The starting design was an antibody Fv modelled against RE1-silencing transcription factor from Cacopsylla melanoneura, possibly a single domain of that protein.

Target sequence: MSISESYECIHCQNFHSSNVDHLVEHGQTCLSVSRPDLFRYKFVCFACTYYTYLKSNMIRHIRSHFGDKPFKCQFCDYSSVENRSLKIHLRKKHSVTDE

Starting design: VH: EVKLQESGPGLVAPSQSLSITCTVSGFSLTDYYVNWVRQPPGKGLEWLGMIERSGGTIYNSALKSRLSISKDNSKSQVFLKMNSLQTDDTARYYCARSDLELGGINLDYWGQGTSVTVSS VL: DIELTQSPASLAVSLGQRATISCRASKSLLLDGYNLLFWYQQKPGQPPKLLIYLGSKRYSGVPDRFWGSGSGTDFTLNIHPVEEEDAATYYCQHIYKQIRTFGAGTKLEIK

This is the structural model for those sequences.
């Protein structure tokens, strides 16, 4: 499995996770993020400057960074909207075949 | 009463792995972060990393490739694993709780530490 | 990458006098009006104990004779009046990009 399975916080560059709950919590406490108003900046996105005081909004926002790509590679962080694209990726990047 | 207590092997041979358990009481691991800090004999403090409430981890950059922190919330235990030990990993290893200020900036309660010697 | 330089490495102070310990950072520790700088006391055979957080705020239960000052890159811990139980090593500590880093320490002795 490659290191690219996890996502890095762009603000601190020292936090990595593929788990949405980890990324949301980190966005609540990362001290490399400017929070001019602690109430409005309760949650800040790991990948951009989006902020919200509502956890549910941040969960939805983080999912939008990943996109809704249901065909997930089991070996790396690649995903796609089509199964055919995943099969091509598996063959090209991971040497998976239907032997 | 908030308490943290480290338990480790005492003596470890070079190139082997270290495992230390921090057992906590008086608070829940779902509510507070826990940190690991070490101190070589006669020397200063070195922060090793922390585990957040949901299980996310942050590690000291210099040691990141050798460290793993995990926990079991139901057993009130936090685990430190360090691979490829060298003699300069000889130290007293502490676990310490973060408080709730700004997401855990203060290390408010510490264990007494456990001594680990790396020697052949 | 922020380096902390504590000075002096050790000092001896008479009872009732003032001890001043310096911590200098290679980059500003100020974020949104907060100085991410902390002071810990460690007595022999004991774990460290937090004294001062965010540069100047006294932690709960810490006597008034301990106080922190400074901002940005230059910080001091002051102890006045010095008492016998203050013999310890004092560490500054910062948070930068979520990494906690301790200074080398300053040993205070009572002469």
């Amino acid at each position: 499995m490659s290191i690219s399975e996890s996502y890095e916080c762009i603000h601190c560059q020292n936090f990595h996770s593929s788990n949405v709950d980890h990324l949301v919590e980190h966005g609540q406490t990362c001290l490399s993020v400017s929070r001019p108003d602690l109430f409005r900046y309760k949650f800040v996105c790991f990948a951009c400057t989006y902020y919200t005081y509502l956890k549910s909004n941040m969960i939805r926002h983080i999912r939008s960074h990943f996109g809704d790509k249901p065909f997930k590679c089991q070996f790396c962080d690649y995903s796609s909207v089509e199964n055919r694209s995943l099969k091509i990726h598996l063959r090209k990047k991971h040497s998976v075949t239907d032997e | 009463e908030v308490k943290l207590q480290e338990s480790g092997p005492g003596l470890v041979a070079p190139s082997q792995s270290l495992s230390i358990t921090c057992t906590v009481s008086g608070f829940s691991l779902t509510d507070y972060y826990v940190n690991w800090v070490r101190q070589p004999p006669g020397k200063g403090l070195e922060w090793l990393g922390m585990i957040e409430r949901s299980g996310g981890t942050i590690y000291n950059s210099a040691l990141k490739s050798r460290l793993s922190i995990s926990k079991d919330n139901s057993k009130s235990q936090v685990f430190l694993k360090m691979n490829s030990l060298q003699t300069d990993d000889t130290a007293r290893y502490y676990c310490a709780r973060s408080d709730l200020e700004l997401g855990g900036i203060n290390l408010d309660y510490w264990g007494q530490g456990t001594s680990v010697t790396v020697s052949s | 990458d922020i380096e902390l330089t504590q000075s002096p490495a050790s000092l001896a102070v008479s009872l009732g006098q003032r001890a001043t310990i310096s911590c200098r950072a290679s980059k500003s520790l100020l974020l949104d009006g907060y100085n991410l700088l902390f002071w810990y006391q460690q007595k022999p055979g004991q774990p460290p104990k937090l004294l001062i957080y965010l540069g100047s705020k006294r932690y709960s239960g810490v006597p008034d004779r301990f106080w922190g000052s400074g901002s940005g890159t230059d910080f001091t811990l002051n102890i006045h009046p010095v008492e016998e139980e203050d013999a310890a090593t004092y560490y500054c500590q910062h948070i930068y990009k979520q990494i906690r880093t301790f200074g080398a320490g300053t040993k205070l002795e009572i002469k």

All structures here were computed, and every binding outcome was judged from those models rather than measured. Numbering runs sequentially along each chain.

VH faced a target helix, with Y33, R53 and S54 hydrogen bonding to target E25. VL lay along the neighbouring loops: CDR-L3 met target C12 to N14, C30 and L31, and CDR-L1 reached target S34 and R35. Side chains from both VH and VL gathered around target L31.

## Round 1: VH G56V

VH G56, in CDR-H2, only grazed target F15 and H22. Valine was predicted to weaken binding sharply, and no reliable pose emerged. The loop may need glycine's flexibility or lack room for a branched side chain.

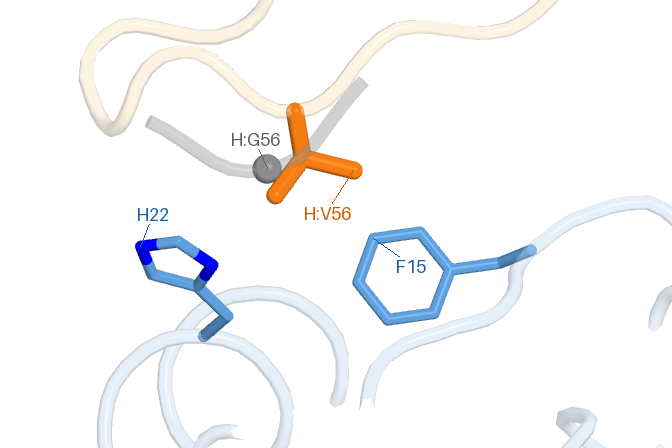
VH G56V near target F15 and H22, with the old side chain gray, the new one orange and target residues blue. In every panel, a dashed line is a polar contact in that particular model; the text goes by what most predictions agree on, which may be fewer bonds.

## Round 2: VH E52Y + VL L31K

VH E52 sat close to the like charge of target E25, while VL L31, in CDR-L1, packed against target L31. The pair was predicted to boost binding and became the running best.

VH Y52 lay against target F15, E25, H26 and T29 and hydrogen bonded to H26. VL K31 packed against target S32 and bonded to its backbone. VL L36 picked up target L31, and VH K64 lost its bond to target H16. Trading charge repulsion for aromatic packing plausibly helped, though neither swap was tested alone.

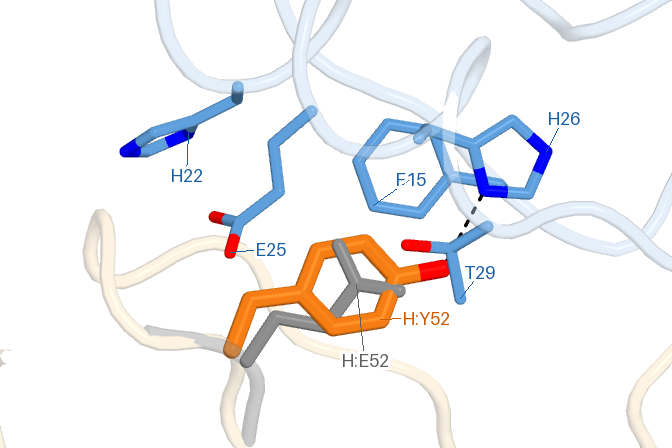
VH E52Y among target F15, H22, E25, H26 and T29.

## Round 3: VL Q98N

VL Q98, in CDR-L3, touched target C12, C30 and L31 and hydrogen bonded to the L31 backbone. Shortening it to asparagine was predicted to be beneficial, and the swap joined the running best.

N98 kept the bond and both cysteine contacts but no longer packed against L31. The shorter amide may fit more comfortably, although the contacts alone do not explain the gain.

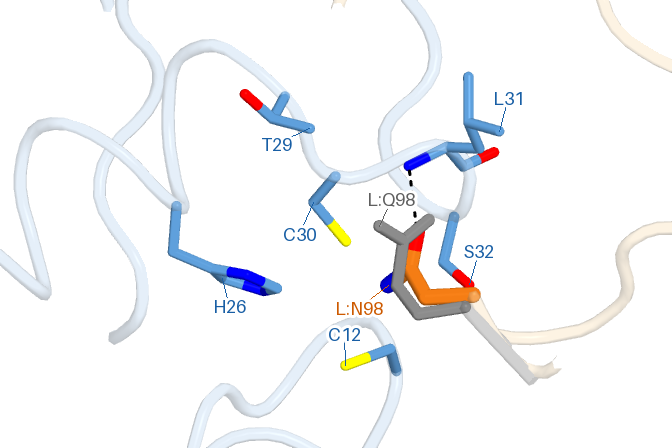
VL Q98N with target C12, H26, T29, C30, L31 and S32.

## Round 4: VH Y33N + VL N98L

VH Y33, in CDR-H1, rested on target E25 and T29 and hydrogen bonded to E25. VL N98 met target C12, C30 and the L31 backbone. Together the swaps were predicted to be strongly deleterious, leaving no dependable pose. Leucine cannot hydrogen bond as an amide does, and asparagine lacks tyrosine's reach; either might have mattered.

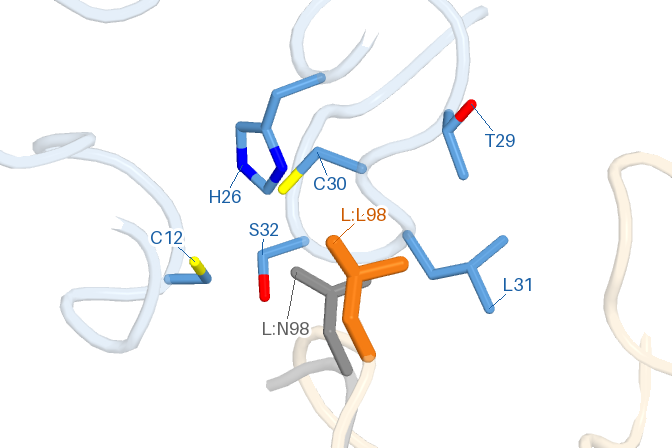
VL N98L laid onto the earlier pose, near target C12, C30 and L31.

## Round 5: VH L102S

VH L102, in CDR-H3, brushed target T29 and L31. Serine was predicted to diminish binding. It made no lasting target contact, and VH Y33 lost its bond to target E25. Leucine's bulk may have supported the surrounding loops.

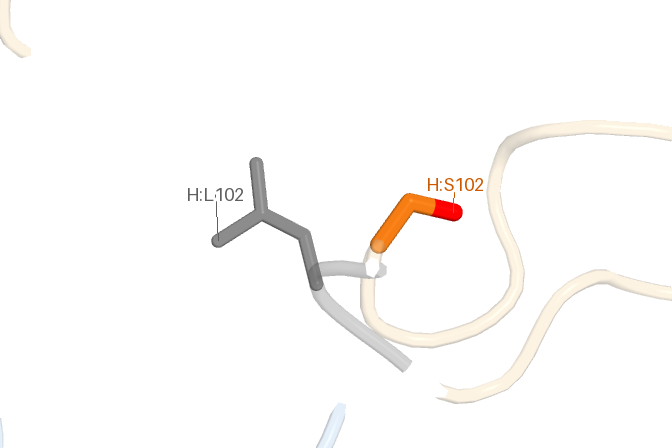
VH L102S, with the old binder laid onto the new pose and no target residue near enough to draw.

## Round 6: VL D32Q

VL D32, in CDR-L1, packed against target S34 and hydrogen bonded to it and to the R35 backbone. The prediction for glutamine was a large weakening of binding.

Q32 retained these interactions and added packing against R35, so the contacts do not account for the drop. Aspartate's negative charge may have suited the nearby arginine.

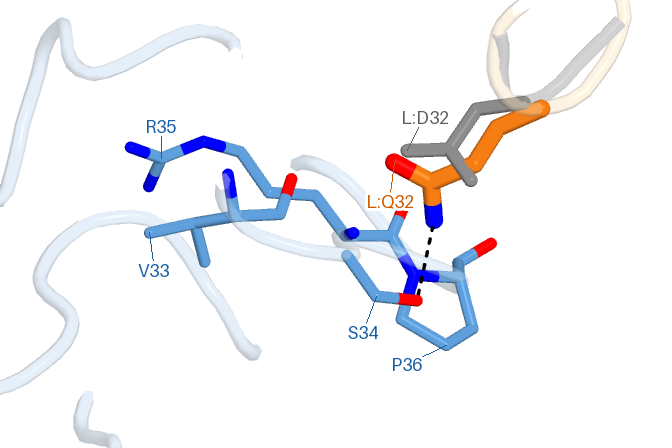
VL D32Q beside target V33, S34, R35 and P36.

## Round 7: VH Y33E + VL I99V

VH Y33 contacted target E25 and T29, and VL I99, in CDR-L3, leaned on target N14. Predicted binding was greatly diminished, and the complex had no trustworthy pose. Placing a carboxylate beside E25 was a likely cause, but the smaller valine could have contributed.

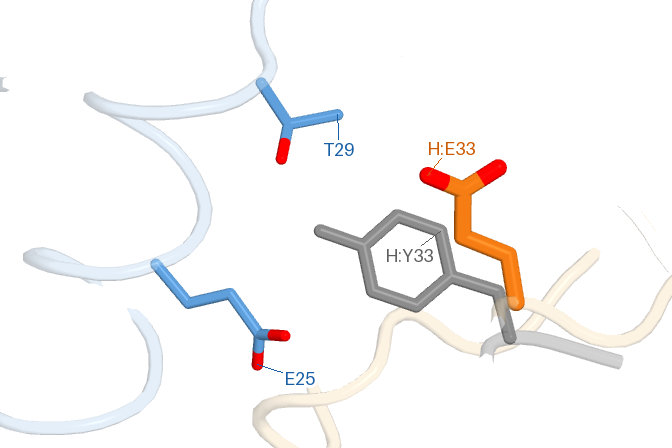
VH Y33E laid onto the earlier pose, with target E25 and T29.

## Round 8: VH R53S

VH R53, in CDR-H2, held target E25 through a salt bridge and a backbone hydrogen bond. Serine was predicted to be neutral, so the running best stood.

The backbone bond survived, while the salt bridge and VH Y52's packing against target H26 disappeared. The main chain seemed to matter more here than the charge.

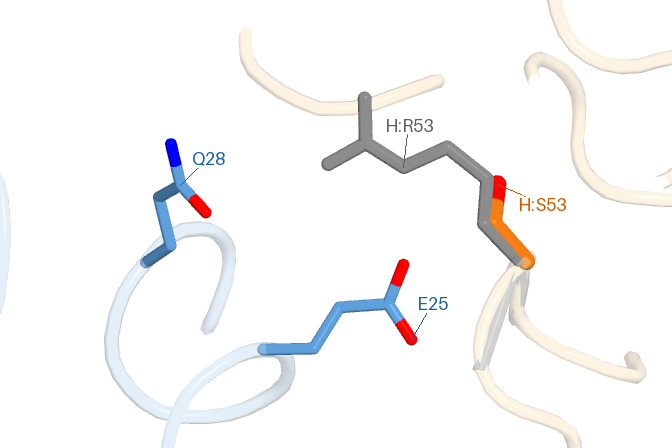
VH R53S near target E25 and Q28.

## Round 9: VH G55A + VL I99L

VH G55, in CDR-H2, skimmed target H22, and VL I99 packed against target N14. Predicted binding was essentially unchanged, and neither swap was kept. Both new residues reproduced the old contacts, suggesting room for these conservative changes.

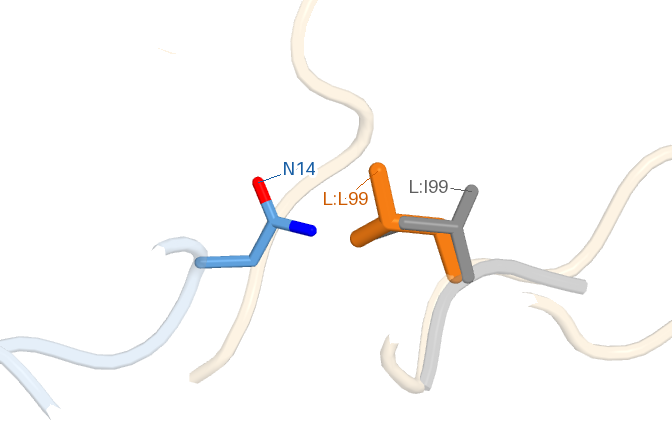
VL I99L against target N14.

## Round 10: VH Y33H + VH G103T

VH Y33 engaged target E25 and T29, while VH G103, in CDR-H3, lay just within reach of T29. This combination was predicted to weaken binding.

H33 made only glancing contact and T103 nothing steady. VH Y52 let go of target H26, and VH I105 left target L31. New packing by VH S54, L100 and E101 apparently failed to compensate for a rearrangement that either swap could have caused.

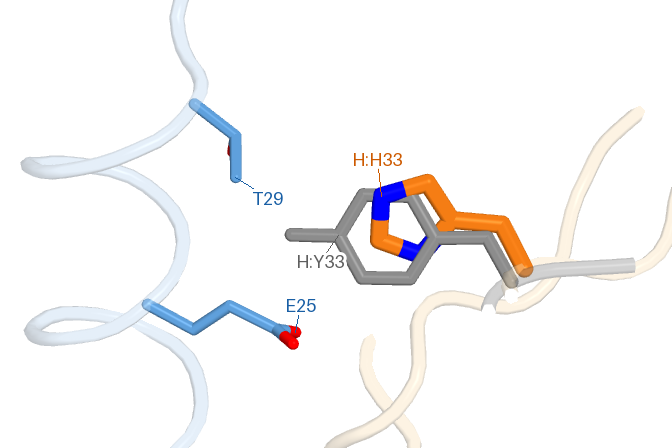
VH Y33H with target E25 and T29.

## Round 11: VH S54G

VH S54, in CDR-H2, packed against target D21, bonded through its backbone to target H22 and E25, and gave E25 a side-chain hydrogen bond. Removing the side chain was predicted to be deleterious.

G54 kept only the backbone bonds, and VH Y33 lost its bond to E25. Lost packing or a looser loop could explain the decline.

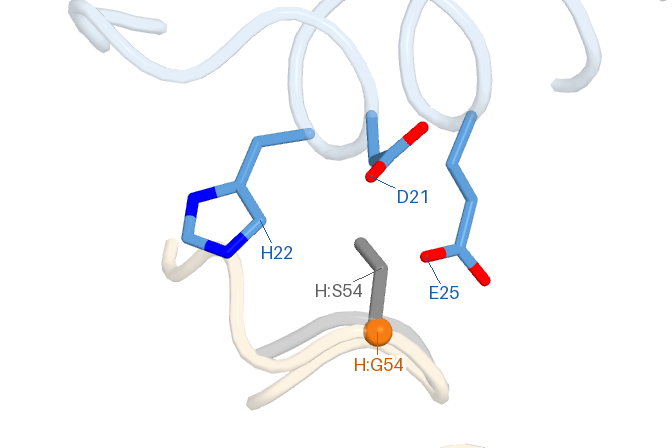
VH S54G with target D21, H22 and E25.

## Round 12: VH S54L + VL K97R

VH S54 met target D21, H22 and E25. VL K97, in CDR-L3, touched target C12 and bonded through its backbone to target N14. The pair was predicted to leave binding about level and was not adopted.

VH L54 kept the backbone bonds and packed against D21 and E25, VL R97 added a bond to target Q13, and VH Y33 lost its contacts. Leucine's packing may have replaced serine's hydroxyl bond, or arginine may have offset a loss.

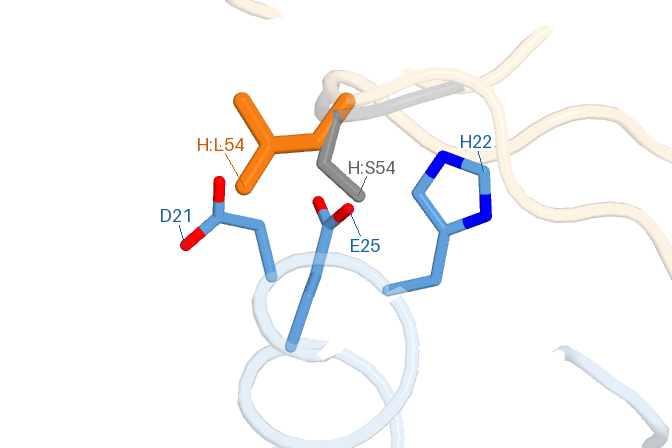
VH S54L with target D21, H22 and E25.

## Round 13: VH Y33L + VL K31L

VH Y33 contacted target E25 and T29, and VL K31 held target S32. These swaps were predicted to be neutral and were not carried forward.

VH L33 scarcely reached E25, but VH Y52 gained a bond to T29, and VL L31 returned to target L31. Substitute contacts may have covered the losses; neither old side chain appeared indispensable.

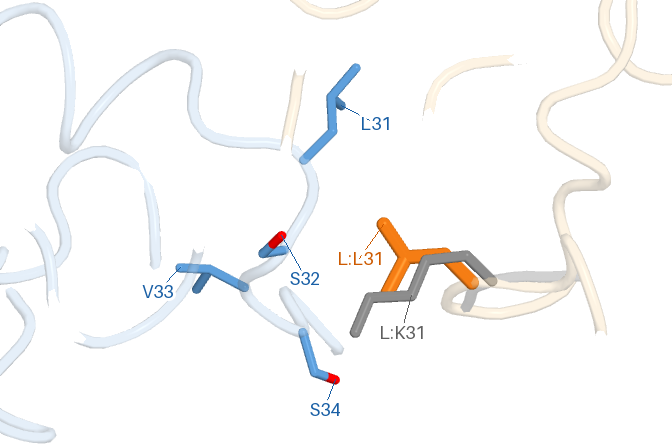
VL K31L near target L31, S32, V33 and S34.

## Round 14: VH Y52K

VH Y52 packed against target F15, E25 and H26 and hydrogen bonded to H26. Lysine was predicted to diminish binding severely, with no convincing pose. Although its charge complements E25, a flexible chain probably could not replace the ring and hydroxyl.

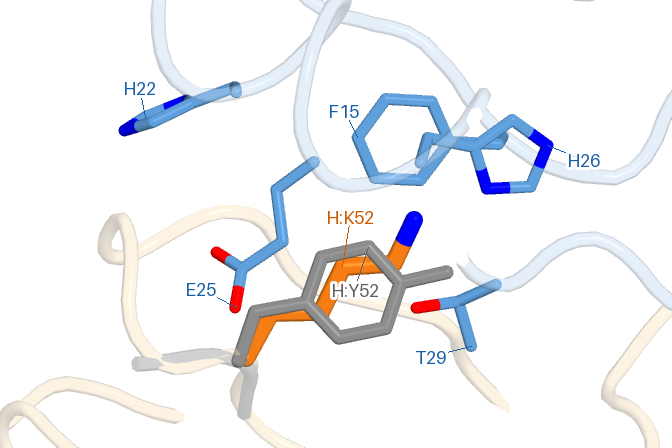
VH Y52K laid onto the earlier pose, among target F15, E25 and H26.

## Round 15: VH R53H + VH G56T

VH R53 paired with target E25, and VH G56 lightly touched target F15 and H22. A steep weakening of binding was predicted, and no pose could be trusted. Round 1 made the branched residue at 56 the likelier cause, although histidine's effect was not isolated.

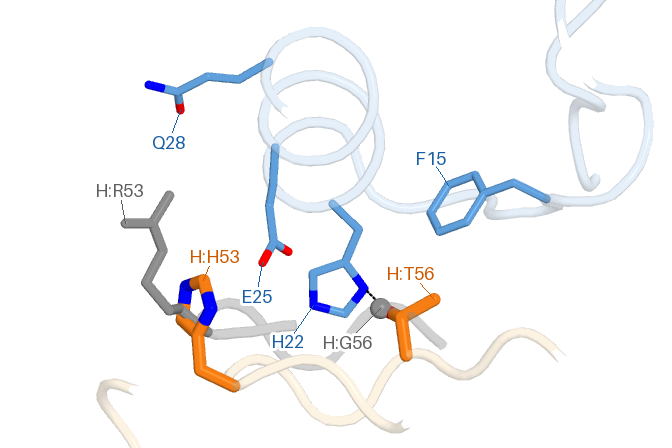
VH R53H + VH G56T with target F15, H22, E25 and Q28.

## Round 16: VH Y52F + VH I105V

VH Y52 met target F15, E25 and H26, while VH I105, in CDR-H3, packed against target L31. Trimming both was predicted to be highly deleterious.

F52 stayed on F15 and E25 but lost H26, V105 still touched L31, and VH Y33 lost its contacts. The missing hydroxyl was a plausible cause, though valine may have shared responsibility.

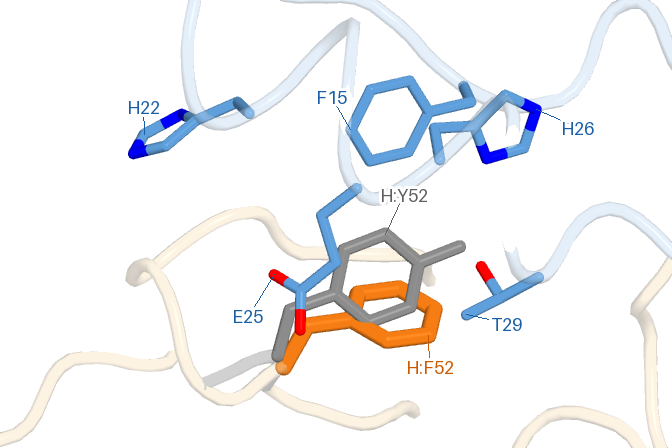
VH Y52F among target F15, H22, E25, H26 and T29.

## Round 17: VH R53T

VH R53 made its salt bridge and backbone bond to target E25. With threonine, predicted binding held steady, and the running best stayed in place.

T53 kept the backbone bond and added a side-chain bond to E25, while the VH G56 backbone bonded to target H22. As with serine, the charge seemed dispensable.

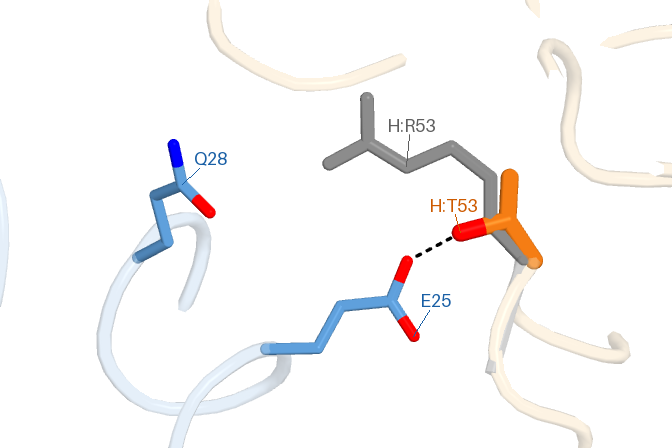
VH R53T near target E25 and Q28.

## Round 18: VL K31N

VL K31 packed against target S32 and bonded to its backbone. Asparagine was predicted to weaken binding greatly and gave no reliable pose. Since lysine and leucine had both been accommodated, the position may need more nonpolar surface than asparagine offers.

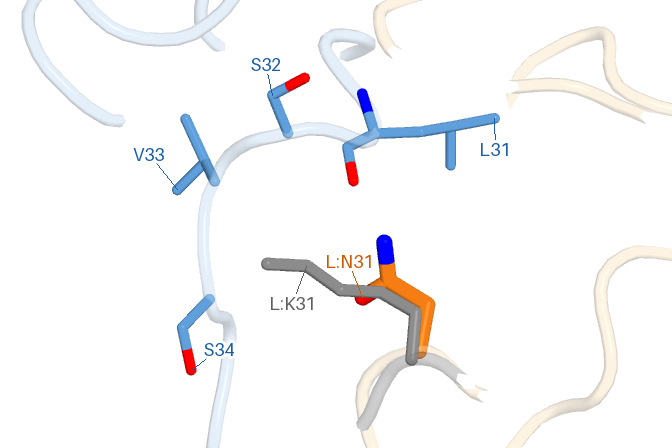
VL K31N laid onto the earlier pose, near target L31, S32, V33 and S34.

## The best design

The best design overall came from round 3 and carried VH E52Y + VL L31K + VL Q98N. It was predicted to bind far better than the start, with moderate confidence in the modelled interface.

Final design: VH: EVKLQESGPGLVAPSQSLSITCTVSGFSLTDYYVNWVRQPPGKGLEWLGMIYRSGGTIYNSALKSRLSISKDNSKSQVFLKMNSLQTDDTARYYCARSDLELGGINLDYWGQGTSVTVSS VL: DIELTQSPASLAVSLGQRATISCRASKSLLKDGYNLLFWYQQKPGQPPKLLIYLGSKRYSGVPDRFWGSGSGTDFTLNIHPVEEEDAATYYCQHIYKNIRTFGAGTKLEIK

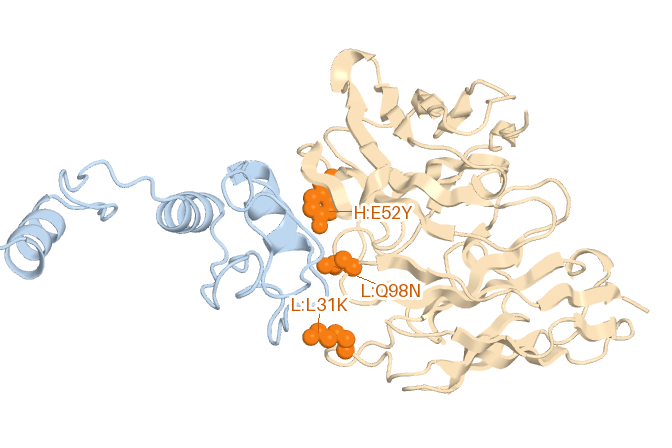
The whole final complex, with the target pale blue, the binder pale orange and side chains that differ from the start as orange spheres.

## What this target wants

At the target helix, the predictions favor tyrosine at VH 52, packing against target F15, E25 and H26 and bonding to H26. They favor backbone bonds from VH 53 and 54 to target E25, with arginine, serine or threonine at 53, a side chain such as serine at 54, and glycine at 56. VH 33 suited tyrosine and tolerated leucine in one pairing.

Along the target loops, they favor asparagine at VL 98 beside target C12 and C30, aspartate at VL 32 beside target S34 and R35, and lysine or possibly leucine at VL 31. Nonpolar VH I105 and VL I95 covered target L31, and VH 102 preferred leucine to serine.

The predictions argue against acidic side chains facing target E25, lysine at VH 52, branched residues at VH 56, asparagine at VL 31 and glutamine at VL 32. The case against acidic side chains rests only on paired swaps.